How does a small protein grip a helical surface where oily and charged side chains lie side by side? Covering nonpolar groups pays, but taking water away from a charge is costly unless a partner replaces it. That is the problem this site on the COX assembly mitochondrial protein of Sarcoptes scabiei poses for a 63-residue minibinder. All structures and outcomes here come from computer prediction, not from experiment.

Target sequence: MPEVINHSDDDLLHRKGDPNDRSLRRIEVNVSIAKIVRERSKNVKCAEYKKAFHQCYLDHPLQMFFMCQKESRAFRDCVEKWFFDKNFNEECKEIYLKHRSEFRKTGIPQPIDFNT

Starting binder: MKEIKEIVRFLYNYLKKIKSGSSEAKIASSLLRDFALLYYVLTSSDDDDDEEFHQLVFKVLFQ

Predicted starting complex, target first:
């Protein structure tokens, strides 16, 4: 652990920010958390609807706009539901804050796993 | 994928220039929504970090 060296936790805090801070910058909301919301809504909450629409597209690539409207509407409605769900958005915010807290503690950037 | 983004941008800008409610506007709006949804399905946020475009897609699909 980098914390085993002679440098104090104050040095890490000064360089990387407070791991316990829960405030969010505008770019974190508009980019980082928005990304988590976007990926989790389509790949976790709406995975079956996404699969159905994608398969319909693969089956009818030239006629998708006529043949896949039911699947298209179902997938879009599912994503919209979760995108505006308050508890889901809070969950995505917590995922980001946990990830940021770990980065501020260790200094090691890690990719966010969107499949949880 | 680059082609889908170009189609979405073209249709979005085309719709700003034509008469609202025309048959051309209705067809273009339907195509725009479908291509935006296709982009959404086919693209991971790690594959395309153009956040301005992701926000355009959101506006098209949910506004």
């Amino acid at each position: 652990m980098p914390e085993v060296i002679n440098h104090s936790d104050d040095d890490l805090l000064h360089r990387k920010g407070d791991p316990n801070d829960r405030s969010l910058r505008r770019i974190e909301v508009n980019v980082s958390i928005a990304k988590i919301v976007r990926e989790r809504s389509k790949n976790v909450k709406c995975a079956e609807y996404k699969k159905a629409f994608h398969q319909c597209y693969l089956d009818h690539p030239l006629q998708m706009f006529f043949m896949c409207q039911k699947e298209s509407r179902a997938f879009r409605d599912c994503v919209e539901k979760w995108f505006f769900d308050k508890n889901f958005n809070e969950e995505c915010k917590e995922i980001y804050l946990k990830h940021r807290s770990e980065f501020r503690k260790t200094g090691i950037p890690q990719p966010i796993d969107f499949n949880t | 994928m680059k082609e889908i983004k170009e189609i979405v941008r073209f249709l979005y800008n085309y719709l700003k220039k034509i008469k609202s409610g025309s048959s051309e506007a209705k067809i273009a709006s339907s195509l725009l929504r479908d291509f935006a949804l296709l982009y959404y399905v086919l693209t991971s946020s790690d594959d395309d970090d153009d956040e301005e475009f992701h926000q355009l897609v959101f506006k098209v699909l949910f506004q």

Each variant is built on the best design so far and compared with it. Mutations always refer to the binder.

What does reversing a charge in the first helix do, as in E6K? The glutamate has no lasting contact with the target. The mutation is predicted to be tolerated, without gain, and is not kept. Lysine finds no partner either, which probably explains the indifference.

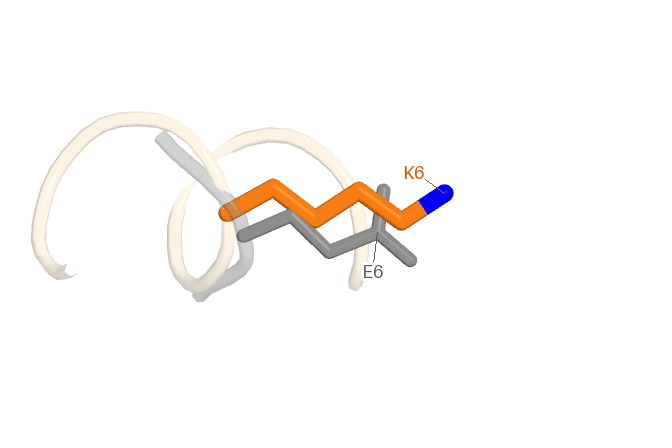
E6K, with no target residue near enough to draw; close-ups show the old side chain in gray, the new in orange and target residues in blue. The close-ups each come from a single predicted structure, whose polar contacts are dashed; a bond that most other predictions lack is treated as absent in the text.

How does Q55Y fare in the third helix, where the glutamine only grazes the target's N30? Predicted binding is essentially unchanged, so glutamine stays. The tyrosine ring makes no steady contact and seems to have nothing to cover.

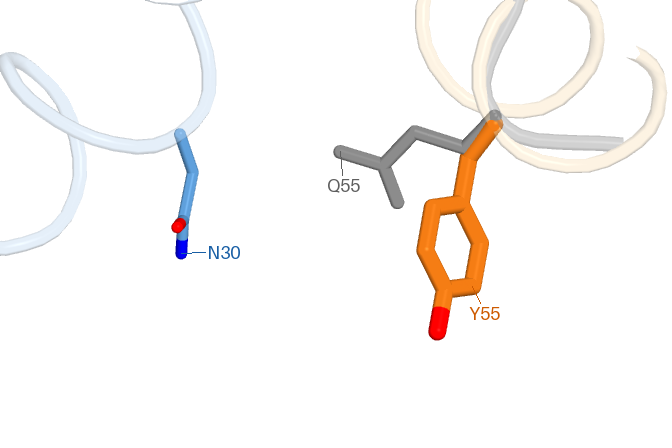
Q55Y beside the target's N30.

What about F62K, replacing a ring that rests against the target's V79 and E80? This mutation is predicted to weaken binding and is dropped. Lysine touches the target's F84 but forms no salt bridge with E80. It probably gives up nonpolar cover without earning anything for its charge.

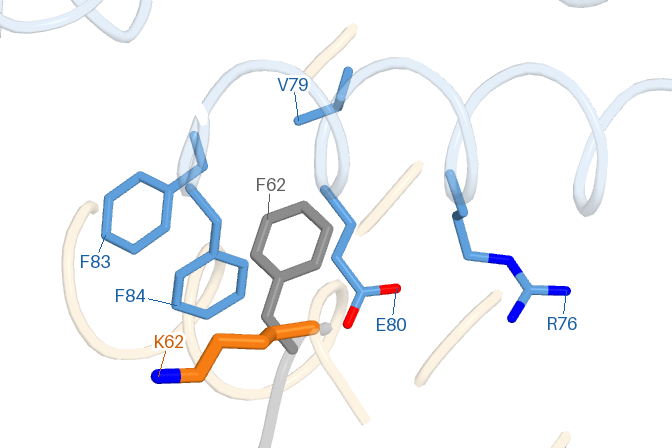
F62K with the target's R76, V79, E80, F83 and F84.

What happens with S45P, in the loop after the second helix? The serine lies against the target's K35 and E39 and hydrogen-bonds to its R38 and E39. The variant outperforms in silico and becomes the best design so far. Proline rests on the target's E39 and F114, with a backbone hydrogen bond to K35. The serine's hydrogen bonds vanish, as does a salt bridge from the binder's E51 to the target's R38, so a stiffer loop and new nonpolar contact may outweigh those losses.

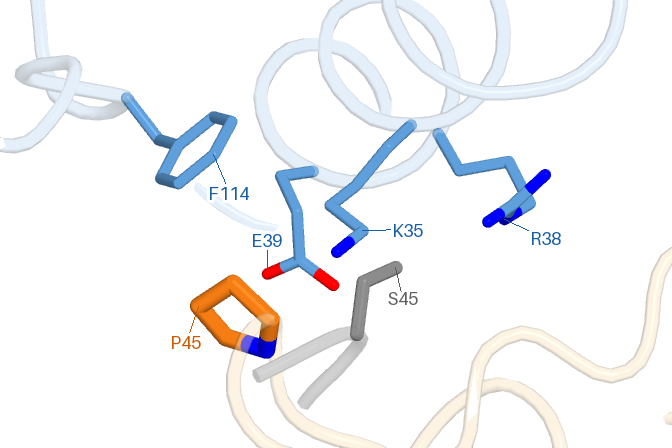
S45P with the target's K35, R38, E39 and F114.

How does the second helix respond to S30R, where the serine touches the target's F65? The prediction hardly moves, and serine is retained. Arginine merely brushes the target's Q69, while the binder's D34 loses its hydrogen bond to that residue. Apparently neither change matters much.

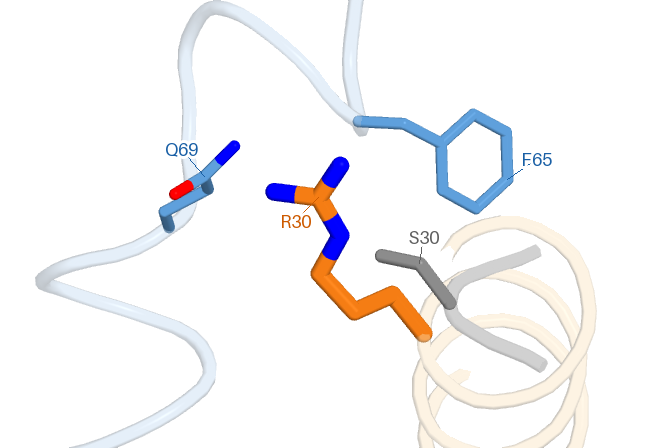
S30R near the target's F65 and Q69.

What, then, of D34F, which trades the aspartate bonded to the target's Q69 for a ring? It is predicted to strengthen binding and is carried forward. Phenylalanine settles among the target's F53, M64, F65, C68 and S72, and the binder's E51 regains its salt bridge. This largely nonpolar pocket likely suits a ring better than a charge that needs water.

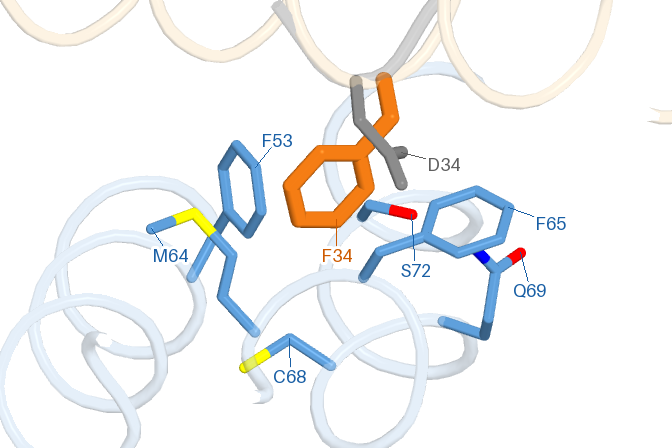
D34F with the target's F53, M64, F65, C68, Q69 and S72.

What follows from S30N/F34I/H54Q? In the binder, S30 touches the target's F65, F34 fills the pocket just described, and H54 leans on the target's R38. The variant underperforms badly in silico and is discarded. Asparagine keeps the F65 contact and glutamine hydrogen-bonds to R38, but isoleucine reaches only M64 and F65. An underfilled pocket is a plausible cause, though the mutations cannot be judged separately.

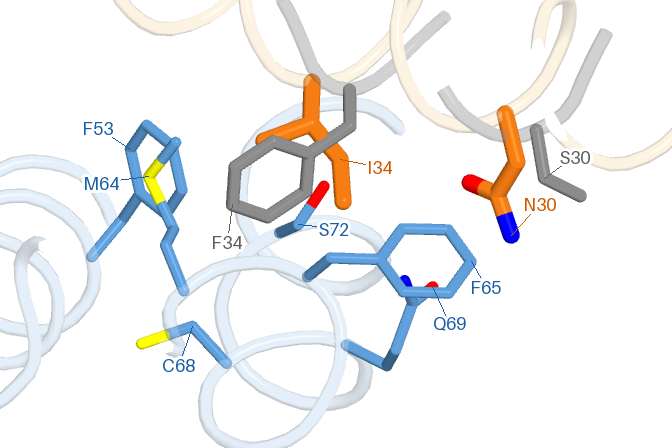
F34I and S30N with the target's F53, M64, F65, C68, Q69 and S72.

How does Y40L/V41A/T43S, with smaller side chains throughout, compare? The tyrosine spans the target's R38, K42, F75, V79 and F83 and hydrogen-bonds to its S41. The valine meets the target's K50, F53, H54 and F75, and the threonine's backbone bonds to K42. The combination is predicted to be advantageous and becomes the best design so far. Leucine keeps R38 and K42, alanine keeps F53 and F75, and serine adds a side-chain hydrogen bond to K42. Less bulk may let the helix sit more comfortably, but no single mutation can take the credit.

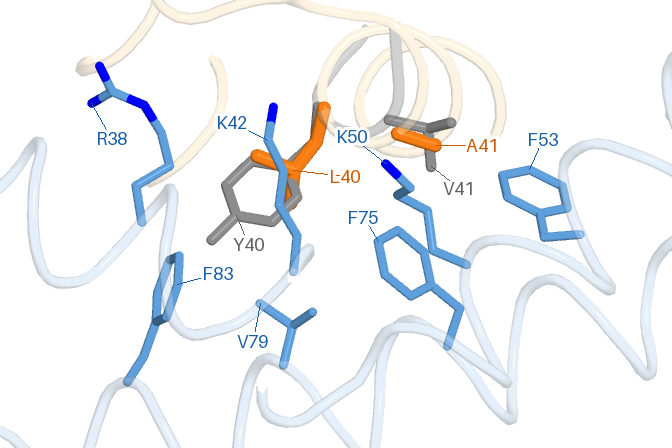
Y40L and V41A with the target's R38, K42, K50, F53, F75, V79 and F83.

What comes of F34P/L37F/F58E? Besides the pocket ring, this replaces a leucine nestled against the target's F53, S72, F75 and R76, and a phenylalanine lying on its F83 and F84. The set is predicted to be severely damaging and is rejected. Proline retains only F65 and may distort the helix, while the new phenylalanine keeps the leucine's neighbors. Glutamate forms a salt bridge with the target's R38 but loses F84. Any of these could contribute.

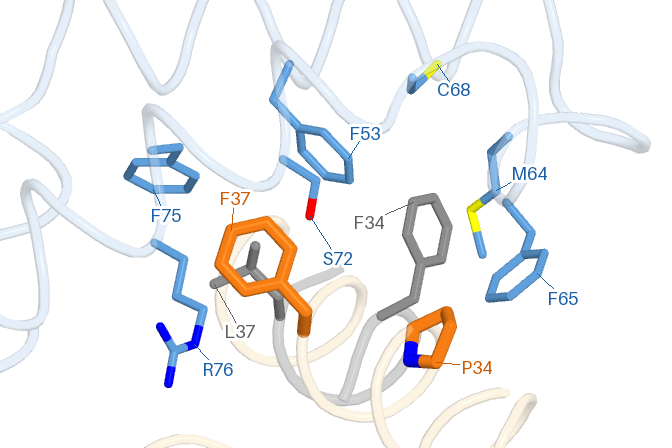
L37F and F34P with the target's F53, M64, F65, C68, S72, F75 and R76.

Where does L42Y/D49E/F58Y lead? The leucine touches the target's H54, the aspartate skims its K35, and the phenylalanine covers its F83 and F84. Predicted binding weakens sharply, so none of these is kept. Y42 hydrogen-bonds to the target's H54 and reaches Y57, E49 has no stable partner, and Y58 bonds to the target's R38 while leaving F84. Burying hydroxyl groups may be costly, but the contacts do not clearly explain so large a drop.

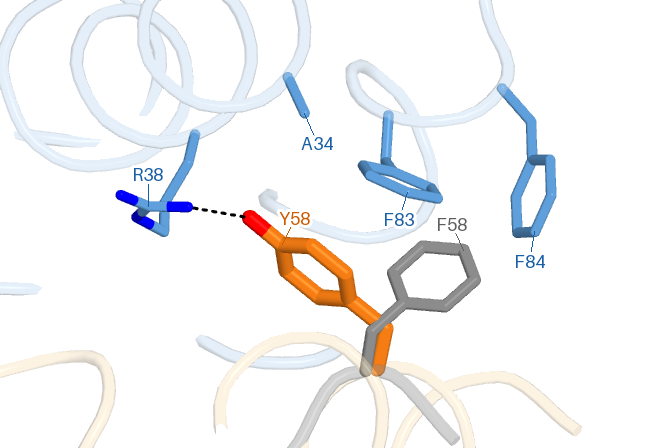
F58Y with the target's A34, R38, F83 and F84.

What does F58M do alone, again replacing the ring on the target's F83 and F84? It is predicted to be tolerated, and phenylalanine stays. Methionine lies against the target's R38 and F83, suggesting that a flexible nonpolar chain can serve here. Since it too leaves F84, that loss alone is unlikely to explain the preceding result.

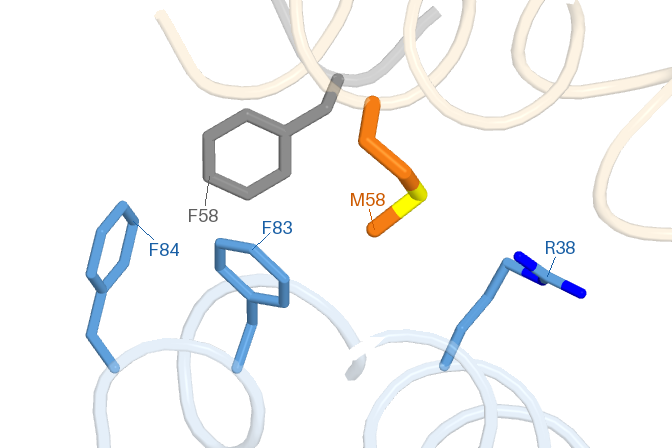
F58M with the target's R38, F83 and F84.

How is F34E/L42F/P45A received? It changes the pocket ring, the leucine on the target's H54, and the proline on its E39 and F114. The variant falls far behind in silico and is set aside. Alanine preserves the proline's contacts and F42 adds the target's Y57, but glutamate keeps only F65 and a hydrogen bond to S72. A charge at the nonpolar pocket is the leading suspect, though it is not tested alone.

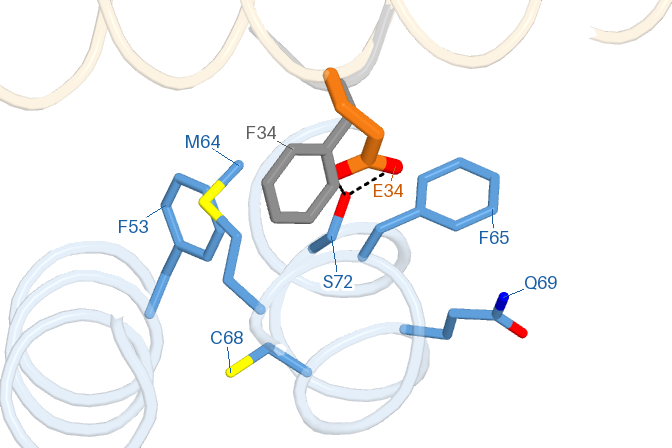
F34E with the target's F53, M64, F65, C68, Q69 and S72.

What if F34D alone returns the pocket ring to the original aspartate? The reversal is predicted to weaken binding, and the ring remains. Aspartate hydrogen-bonds to the target's Q69 and S72 and touches F65, but abandons F53, M64 and C68. Those polar bonds appear to be a poor exchange for filling the pocket.

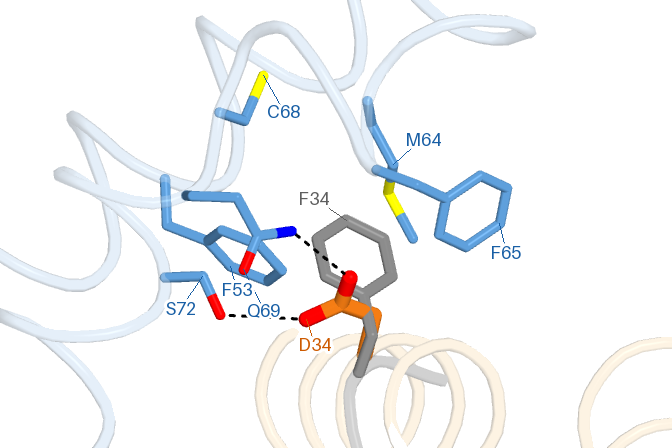
F34D with the target's F53, M64, F65, C68, Q69 and S72.

And F34E/Q55L/F62Q? Along with the pocket ring, it alters the glutamine near the target's N30 and the ring that now spans its R76, V79, E80, F83 and F84. The computed effect is very damaging, and the variant is dropped. Glutamate again holds only F65 and S72, leucine finds no partner, and Q62 keeps only F84. Uncovering both nonpolar patches probably accounts for much of the loss.

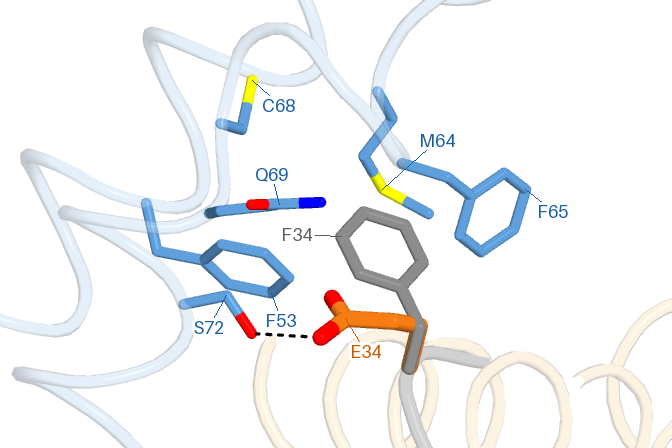
F34E, from the variant F34E/Q55L/F62Q, with the target's F53, M64, F65, C68, Q69 and S72.

What does L37F do by itself, in the leucine's place against the target's F53, S72, F75 and R76? It is predicted to weaken binding greatly and is not adopted. The ring keeps the same neighbors, but the binder's F34 loses the target's F53 and C68, and the binder's L31 loses F65. The extra bulk seems to push nearby side chains out of place, which may also have hurt F34P/L37F/F58E.

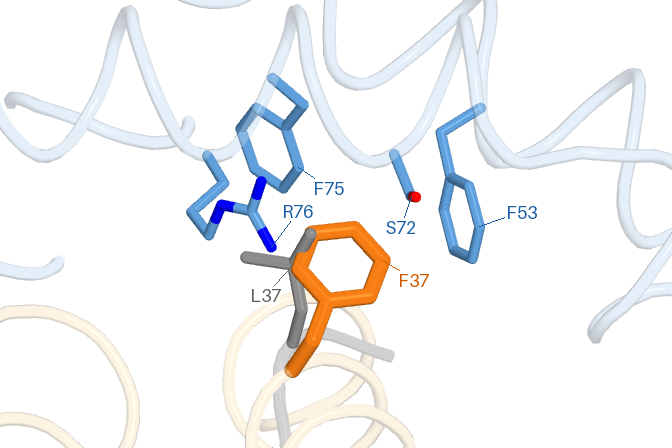
L37F with the target's F53, S72, F75 and R76.

How does L31M behave, where the leucine rests on the target's F65? The two designs are about level in silico, so leucine is kept. Methionine makes the same contact, and either nonpolar chain appears adequate.

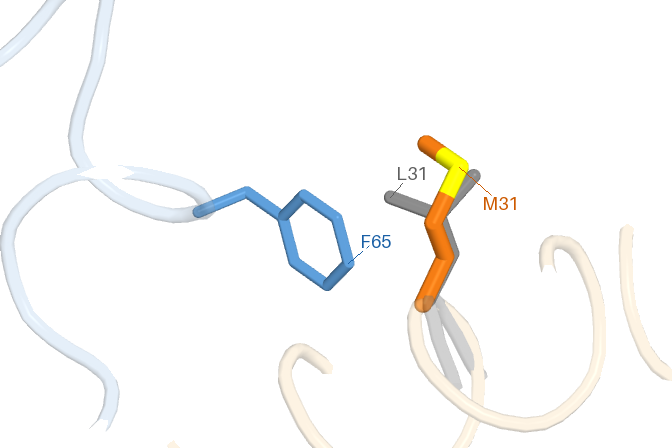
L31M beside the target's F65.

Does side-chain branching matter in L61I, where the leucine's backbone hydrogen-bonds to the target's R76? The swap is predicted to be neutral and is not carried forward. Isoleucine preserves the bond, as expected for a contact made through the main chain.

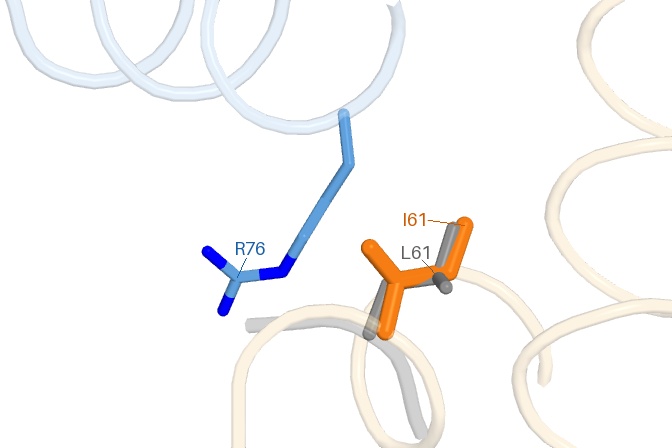
L61I beside the target's R76.

The best design overall carries D34F/Y40L/V41A/T43S/S45P. It far outperforms the starting binder in silico, and its interface is predicted with confidence.

Final binder: MKEIKEIVRFLYNYLKKIKSGSSEAKIASSLLRFFALLYLALSSPDDDDDEEFHQLVFKVLFQ

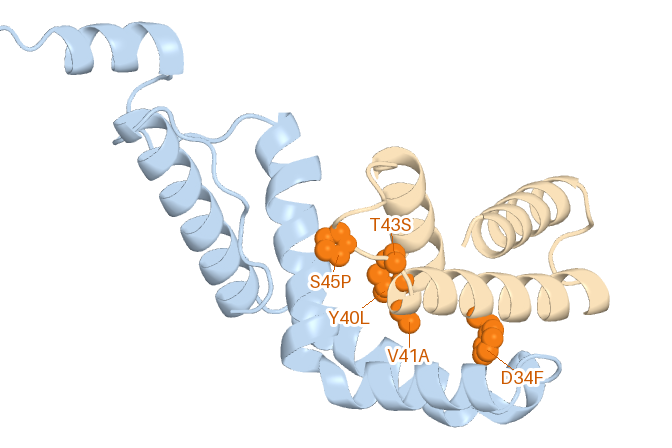
The final complex, with the target in pale blue, the binder in pale orange and side chains that differ from the start as orange spheres.

So what does this target want? The predictions favor a nonpolar core on the binder's second helix: phenylalanine at 34 for the pocket lined by the target's F53, M64, F65 and C68, leucine at 37 against its F53 and F75, and leucine or methionine at 31. On the third helix they favor phenylalanine at 62, over the target's V79, F83 and F84, and phenylalanine or methionine at 58.

Where the second helix runs into the loop, they favor the compact L40, A41 and S43 as a group, followed by proline at 45. Polar contacts complete the modelled interface, with the binder's S43 bonding to the target's K42, and its E51 and H54 engaging the target's R38.

The predictions disfavor an acid at binder position 34, lysine at 62 and phenylalanine at 37, while the changes tried at 6 and 55 offer no gain. Here, a side chain that fits its nonpolar patch without crowding its neighbors tends to fare better than one that merely adds a hydrogen bond.